Student: The target is an oxidoreductase of the aldo/keto reductase family: MVNIPTFKLNDGNEIPSFGFGTFQIPADGTTYQAVKNALAAGYRHIDTATAYFNEQEVGKAIKDSGIPRDQIWVTSKLWLQDYAYEDAKKAIDLSLKKLGLDYMDMYLIHQPYGKVDEAWKALEEAQKAGKIRSIGVSNMTPKIWNKFVPSFDVMPAVNQVEFNPYFQQKELRQNHG

The starting minibinder is: MQRYVMTIESPDLPPVRIIILELISLRRDGDDYVVDYIADDGEPKEFEDEVDEITIEPLNDDD

Backbone model:
Amino acid sequence: MVNIPTFKLNDGNEIPSFGFGTFQIPADGTTYQAVKNALAAGYRHIDTATAYFNEQEVGKAIKDSGIPRDQIWVTSKLWLQDYAYEDAKKAIDLSLKKLGLDYMDMYLIHQPYGKVDEAWKALEEAQKAGKIRSIGVSNMTPKIWNKFVPSFDVMPAVNQVEFNPYFQQKELRQNHG
Amino acid sequence: MQRYVMTIESPDLPPVRIIILELISLRRDGDDYVVDYIADDGEPKEFEDEVDEITIEPLNDDD
Repeated sequence: MVNIPTFKLNDGNEIPSFGFGTFQIPADGTTYQAVKNALAAGYRHIDTATAYFNEQEVGKAIKDSGIPRDQIWVTSKLWLQDYAYEDAKKAIDLSLKKLGLDYMDMYLIHQPYGKVDEAWKALEEAQKAGKIRSIGVSNMTPKIWNKFVPSFDVMPAVNQVEFNPYFQQKELRQNHG
Repeated sequence: MQRYVMTIESPDLPPVRIIILELISLRRDGDDYVVDYIADDGEPKEFEDEVDEITIEPLNDDD
């Protein structure tokens, strides 16, 4: 990552400071083309999630780019329906399968609802097993952080927050929360 | 098959909407809501958290 600005995480990994997000890009070939174009334009961080339903096209675009795997940072996210420990373990493997990857560079707890502690245990084990390089959380308020994070064995590398000026915004035909 | 939207609300967080096939049970356990449901993929799931409100409404086709 010498030619792309990076930020050093608490686990020693370096994440590209800008990434290409795939939120709301449909998996009808559009995500594939968008990710291929982003990689050709110089992006080296691709951000997806299980709840975006486009991981398979992301993985295909990365493979077809010809860029060495270790030069691309791939972020995905665990959805709250799968936070129970056994569900989280299955969901991690499913994301790897859909992406066609042996590892993800980062995997996040997507929303701070539900069995966050069980999901985090699964992420910690996956990191130790080499399936995920960096593990983190998303959208945690200070209250929720203080509720869970002191008991974690591995400190989250990030708390990714979405900027949303309309917290009660409604969306039509949405498959994720 | 009729699908439903489960909306989870907290005053400090944006609401979360989840498509489900079936509500099995919704109860209080202390300060927590506990929900057993069938997810959109047909798998049984459980949600438990201290949140303000959980509502379940039919998913409408009219956008």

Tutor: All structures and outcomes here are computed rather than measured, with changes in binding reflecting how a prediction model rates each variant's interface.

Student: What happens when the binder takes the replacements I8R and D49S?

Tutor: I8 rests against target Y113, while D49 hydrogen-bonds to the backbone of target G114 and forms a salt bridge with K147. The variant scores far below the starting design, which remains our reference, the best so far. The model cannot place it reliably. Losing a nonpolar contact or an acidic anchor could each be responsible.

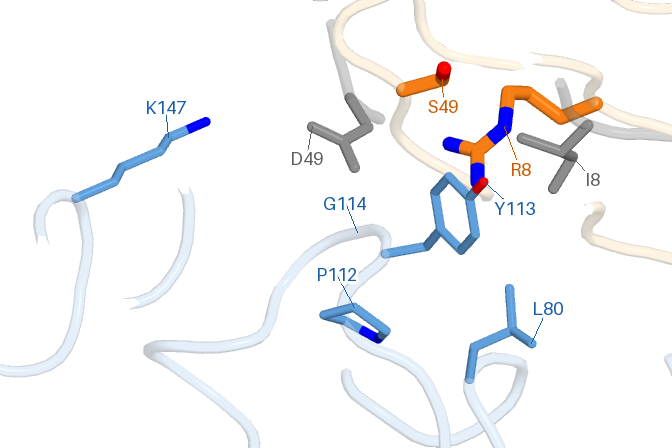
I8R and D49S overlaid on the earlier pose near target Y113, G114 and K147, with old side chains gray, new ones orange and target residues blue. Only one of the repeated predictions is pictured each time, with dashes for its possible hydrogen bonds; the text counts only contacts that most of the models share.

Student: What about A39Y, in the third strand?

Tutor: A39 only grazes target Q81. The variant scores level with the reference and is set aside. Y39 hydrogen-bonds to Q81 and lies against it, but the binder shifts, pulling its I18 and Y37 off Q81 and its F47 off target L80. Gains and losses seem to cancel.

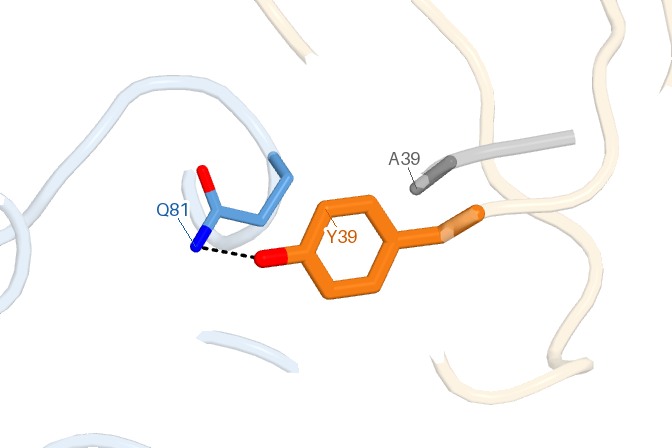
A39Y beside target Q81.

Student: And P11D?

Tutor: P11 sits in a loop with no lasting target contact. There is no appreciable predicted change, so proline stays. Aspartate finds no partner either.

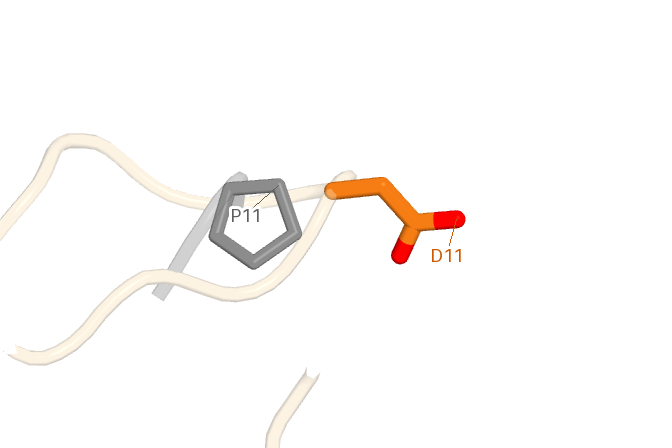
P11D, with no target residue close enough to draw.

Student: How do V16Y, Y37Q and E48R fare together?

Tutor: V16 nestles against target W79, Q111 and Y113, Y37 leans on Q81, and E48 skims G114 and K115. This is a poorer predicted binder, with no dependable pose. Tyrosine may be too bulky for valine's place, though the other replacements could contribute.

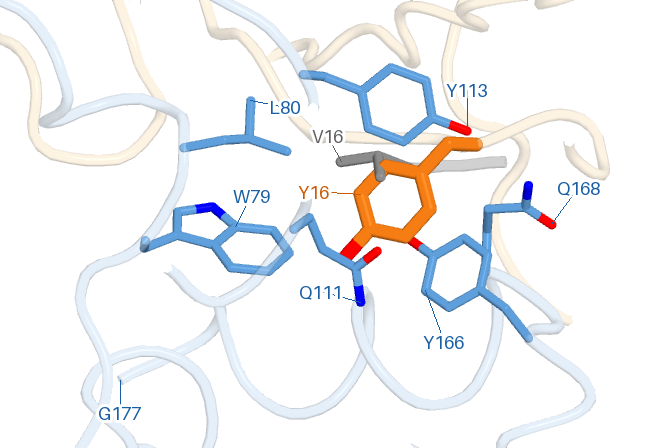
V16Y near target W79, L80, Q111 and Y113.

Student: Suppose we combine E9L, L13K, V16Q and D63N.

Tutor: L13 contacts target P112, Y113 and I144, and V16 sits by W79, Q111 and Y113. E9 brushes Y113, and D63 has no steady partner. The predicted loss is large, and the pose is uncertain. Making two nonpolar contact residues polar is a plausible cause, but neither is tested alone.

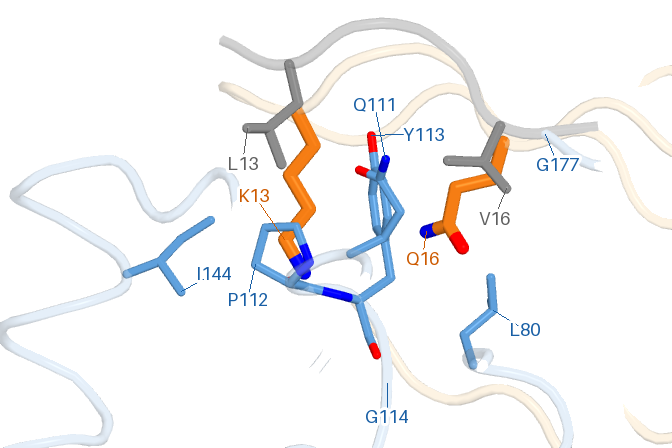
L13K and V16Q overlaid on the earlier pose near target Q111, P112, Y113 and I144.

Student: What does D49Q do by itself?

Tutor: It replaces the aspartate that holds target G114 and K147. By the model, the variant is less likely to bind, and it has no reliable placement. This single replacement shows that position 49 matters, perhaps because a short, charged side chain suits that backbone hydrogen bond better than a longer, neutral one.

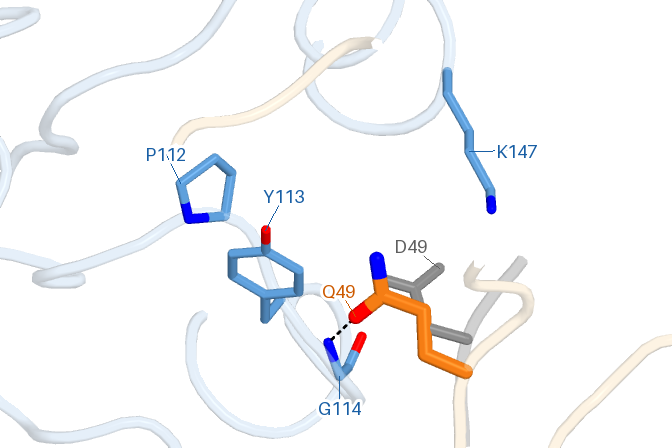
D49Q near target Y113, G114 and K147.

Student: What about L26K, E46Q, E50D and E53S?

Tutor: Only E46 has a steady contact, a salt bridge to target K115. The combination scores above the reference and replaces it. Yet Q46 hardly reaches K115, the other three gain no contacts, and binder D49 loses its bridge to target K147. The contacts don't explain the gain, but those bridges appear dispensable.

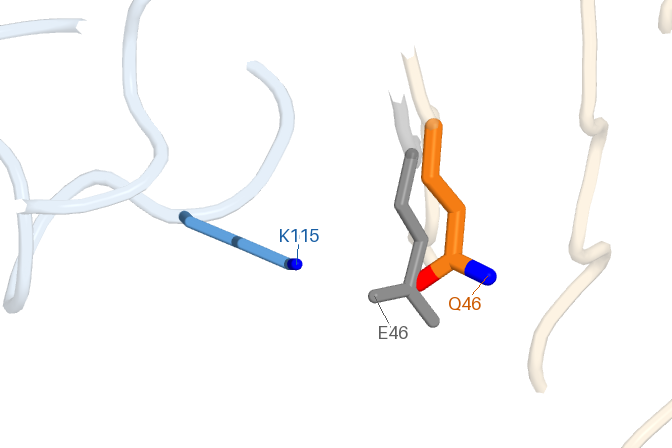
E46Q beside target K115.

Student: How does A39Y do on this new reference?

Tutor: The alanine still just brushes target Q81. Predicted binding is essentially unchanged, and the replacement is not kept. Y39 again hydrogen-bonds to Q81 while the pose moves and binder I18 and Y37 let go of it, which looks like another even trade.

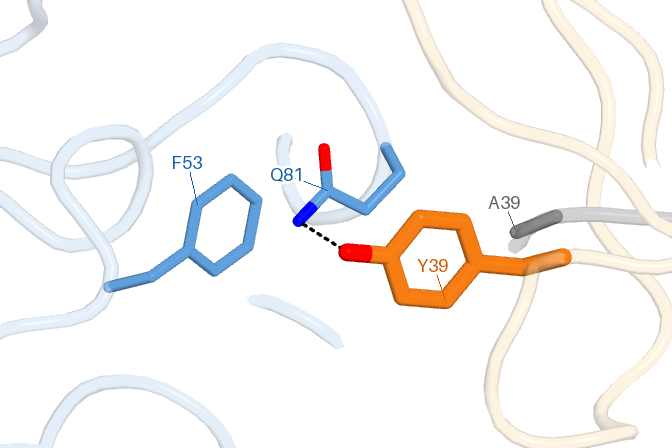
A39Y near target F53 and Q81.

Student: And P14M?

Tutor: In its loop, P14 makes a backbone hydrogen bond to target Y113 and touches P165. The result is a better predicted binder and becomes the reference. M14 keeps the hydrogen bond, loses the P165 contact, and the pose shifts. Removing proline's constraint may let the loop settle more comfortably.

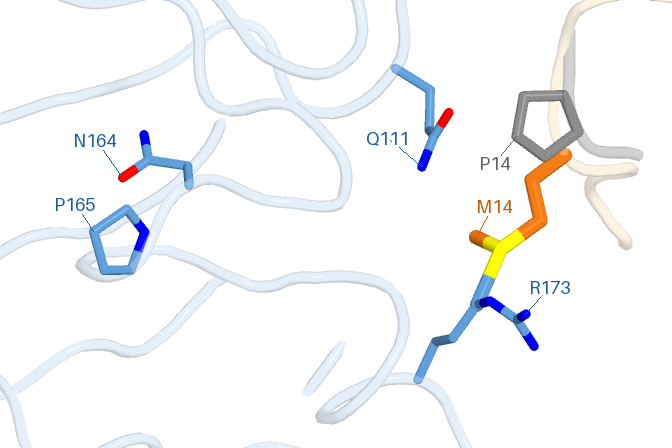
P14M near target Q111, N164, P165 and R173.

Student: What comes of F47Y with D49S?

Tutor: In the fourth strand, F47 lies against target L80 and Y113, and D49 hydrogen-bonds to the G114 backbone. The pair brings a large predicted loss. Y47 now bonds to that backbone but leaves Y113, and S49 scarcely touches G114. The binder moves, its D12 gaining a bridge to target K143 and its K45 losing one to D87. Losing the aspartate fits the earlier rounds, although tyrosine may share the blame.

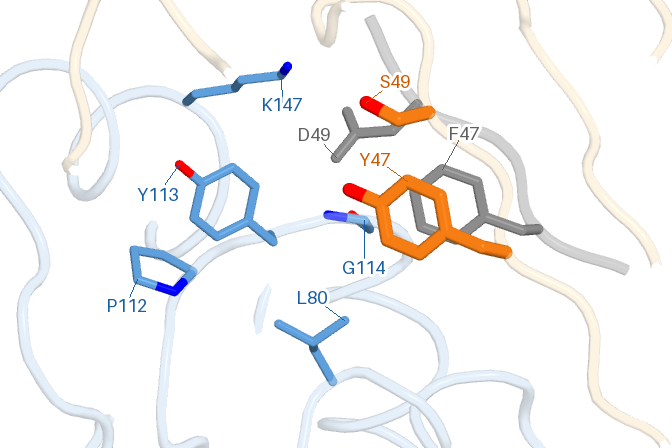
F47Y and D49S near target L80, Y113 and G114.

Student: How about E9A, I18V and V51R?

Tutor: E9 grazes target Y113, I18 contacts L80 and Q81, and V51 rests on Y113. This variant is much less likely to bind, by the model. The shorter V18 loses L80, and R51, still on Y113, brings positive charge near target K147. Either could outweigh the new bridge from binder D50 to K147.

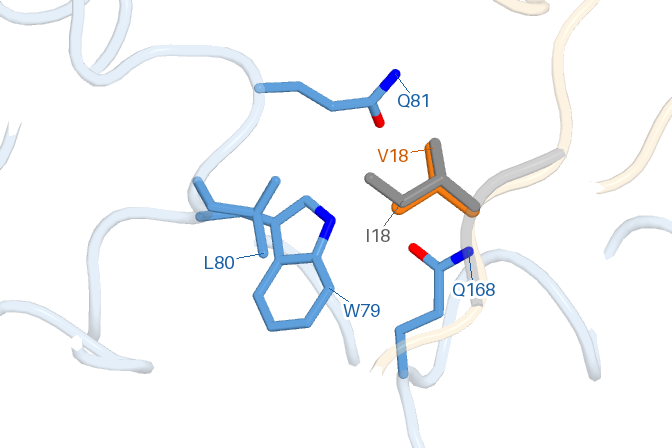
I18V near target W79, L80 and Q81, with the old binder overlaid on the new pose.

Student: What does P11D do at this stage?

Tutor: P11 still has no steady partner. The variant scores about the same as the reference and is dropped. D11 makes no lasting contact, so the position seems tolerant of this replacement.

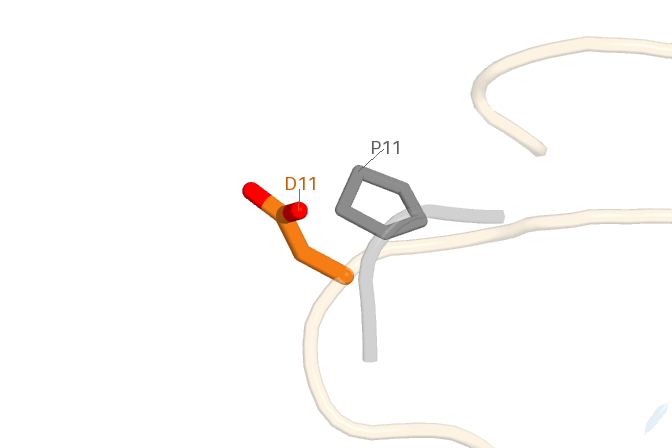
P11D, with no target residue within drawing range.

Student: And A39Y alongside D32N and D41N?

Tutor: A39 skims target Q81, and neither aspartate holds the target. This is a predicted gain, and all three are carried forward. Y39 takes over the Q81 hydrogen bond from binder Y37, and binder R17 gains a backbone hydrogen bond to target W79, although binder E43 approaches the like-charged target D87. Neither asparagine makes steady contact. Since A39Y alone changed little on earlier references, it may need these partners or M14.

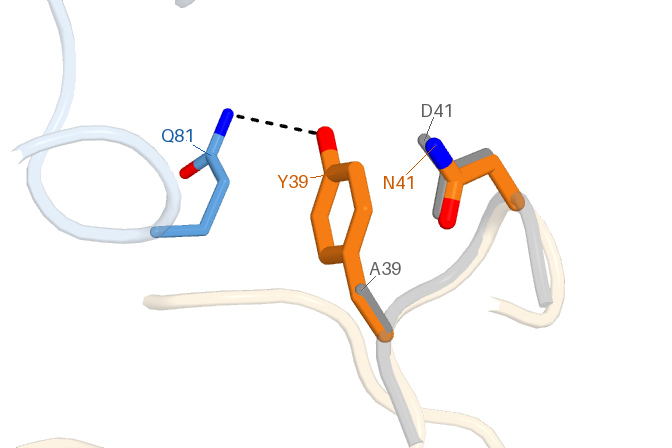
A39Y and D41N with target Q81, the old binder overlaid on the new pose.

Student: What happens with I8Y and R17D?

Tutor: I8 sits on target Y113, and R17 bonds to W79 through its backbone. The variant scores below the reference. Both contacts survive, and the shifted binder adds others, including D17 with target Q168 and Q169. Binder D40 bridges to target R173, but binder R3 also nears that positive charge. Repulsion or the bulkier Y8 might hurt, though the contacts give no clear answer.

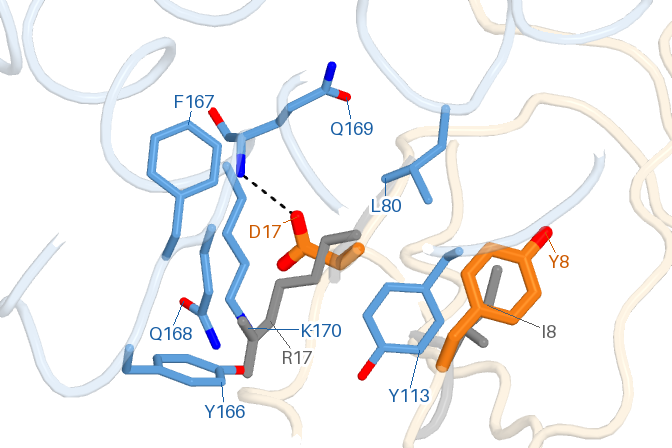
I8Y and R17D near target Y113, Q168 and Q169.

Student: What about L13R and R17I?

Tutor: L13 lies against target P112, Y113 and I144, and R17 has its backbone bond to W79. The variant is about as likely to bind, by the model, so the reference stands. R13 keeps leucine's contacts, probably through its long carbon chain, and hydrogen-bonds to the P112 backbone. I17 keeps the W79 bond and touches target R173. Possibly offsetting this, binder S10 leaves Y113 and F47 leaves G114.

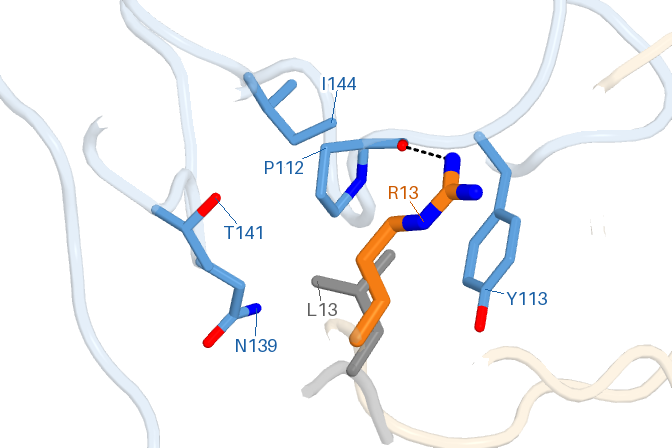
L13R near target P112, Y113 and I144.

Student: How do M14P, Y39G and D40E turn out?

Tutor: M14's backbone bonds to target Y113, Y39 holds Q81, and D40 has no steady contact. They make a far poorer predicted binder. P14 keeps its bond, but G39 hardly touches Q81, E40 merely brushes target F53, and binder R17 loses W79. Restoring proline undoes an earlier gain, and glycine may also loosen the strand.

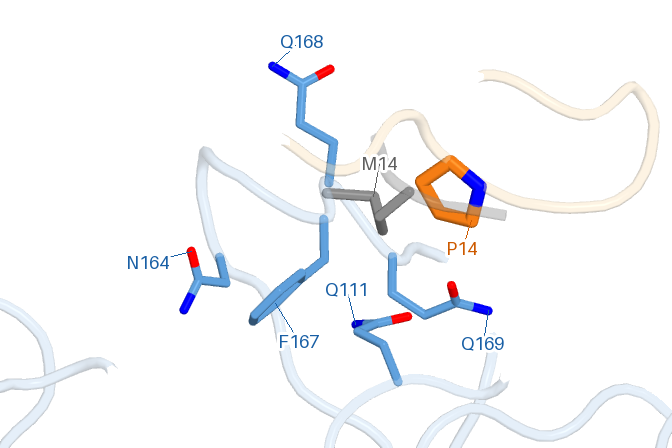
M14P near target Q111, N164 and Q168.

Student: And V5Q, K45T and E48L?

Tutor: K45 forms salt bridges with target D82 and D87, whereas E48 skims G114 and V5 has no steady contact. The variant scores far below the reference, with no trustworthy pose. Threonine cannot supply lysine's charge or reach, a likely cause, though the other two could disturb the fold.

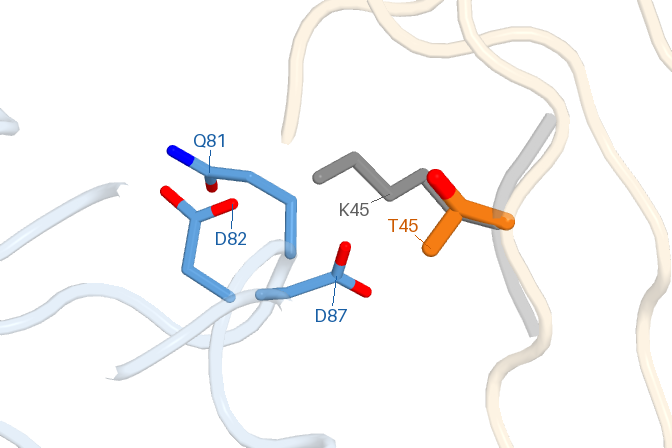
K45T overlaid on the earlier pose near target Q81, D82 and D87.

Student: What does I18L do?

Tutor: I18, in the second strand, contacts target L80 and Q81. There is no real predicted gain or loss, so isoleucine stays. Leucine keeps both contacts, presumably because it is similarly sized and nonpolar, and binder Q46 picks up a hydrogen bond to target K115.

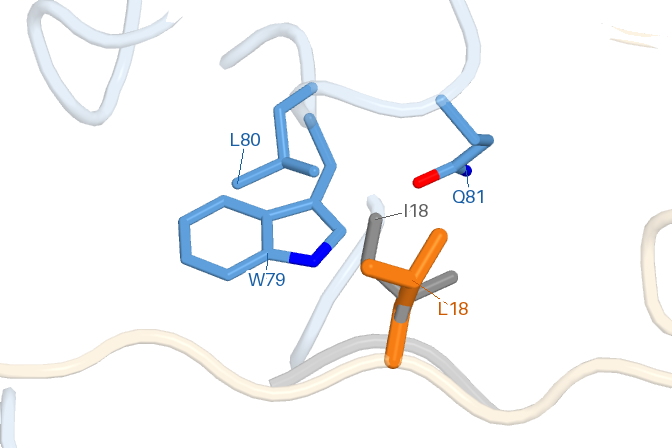
I18L near target W79, L80 and Q81.

Student: How about E9R and E57R?

Tutor: E9 brushes target Y113, and E57 has no lasting contact. The pair is more likely to bind, by the model, and is kept. R9 still only grazes Y113 and R57 finds no partner, so contacts don't explain it. Reducing the binder's negative charge might help, as in two earlier gains, but that is an inference.

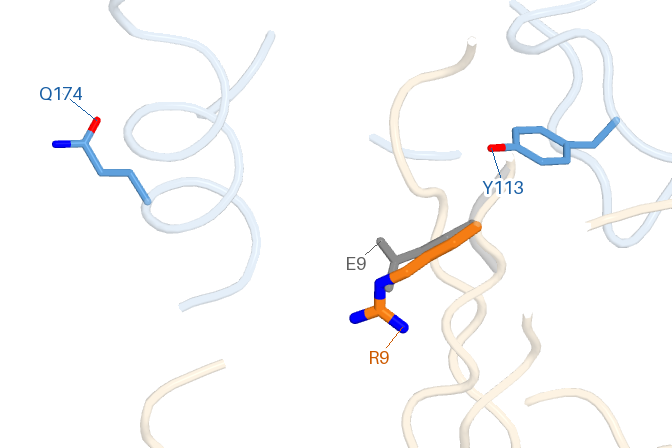
E9R near target Y113 and Q174.

Student: Which design comes out best overall?

Tutor: That one, which scores far above the start and has a confidently predicted interface. It carries E9R, P14M, L26K, D32N, A39Y, D41N, E46Q, E50D, E53S and E57R: MQRYVMTIRSPDLMPVRIIILELISKRRDGDNYVVDYIYDNGEPKQFEDDVDSITIRPLNDDD

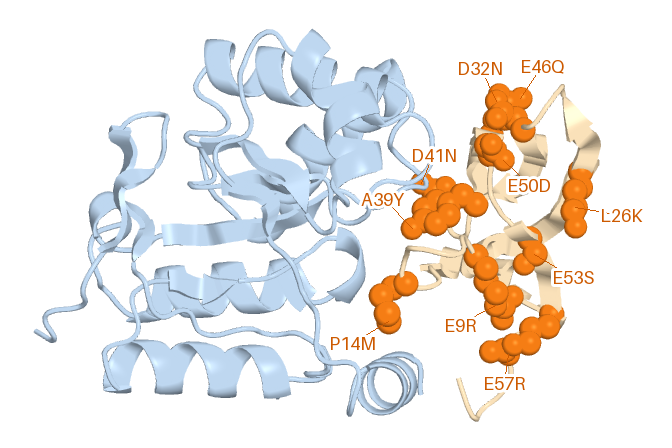
The final complex, with the target pale blue, the binder pale orange and side chains that differ from the start as orange spheres.

Student: So what does this target want from a binder?

Tutor: The predictions favor a largely nonpolar surround for target Y113, supplied by binder I8, L13, V16, F47 and V51, although arginine can reproduce the contacts at 13. Position 18 takes isoleucine or leucine against target L80 and Q81, and Y39 serves Q81 in the final combination. Binder positions 14 and 17 make backbone hydrogen bonds to target Y113 and W79, with methionine preferred to proline at 14.

The favored charged anchors are binder D49, at the target's G114 backbone, and K45, between target D82 and D87. Fewer acids outside those contacts may also help. The predictions argue most directly against replacing D49. From combined replacements, they also caution against losing K45, putting bulky or polar residues at 8 or 16, shortening 18, or placing positive charge at 51 near target K147.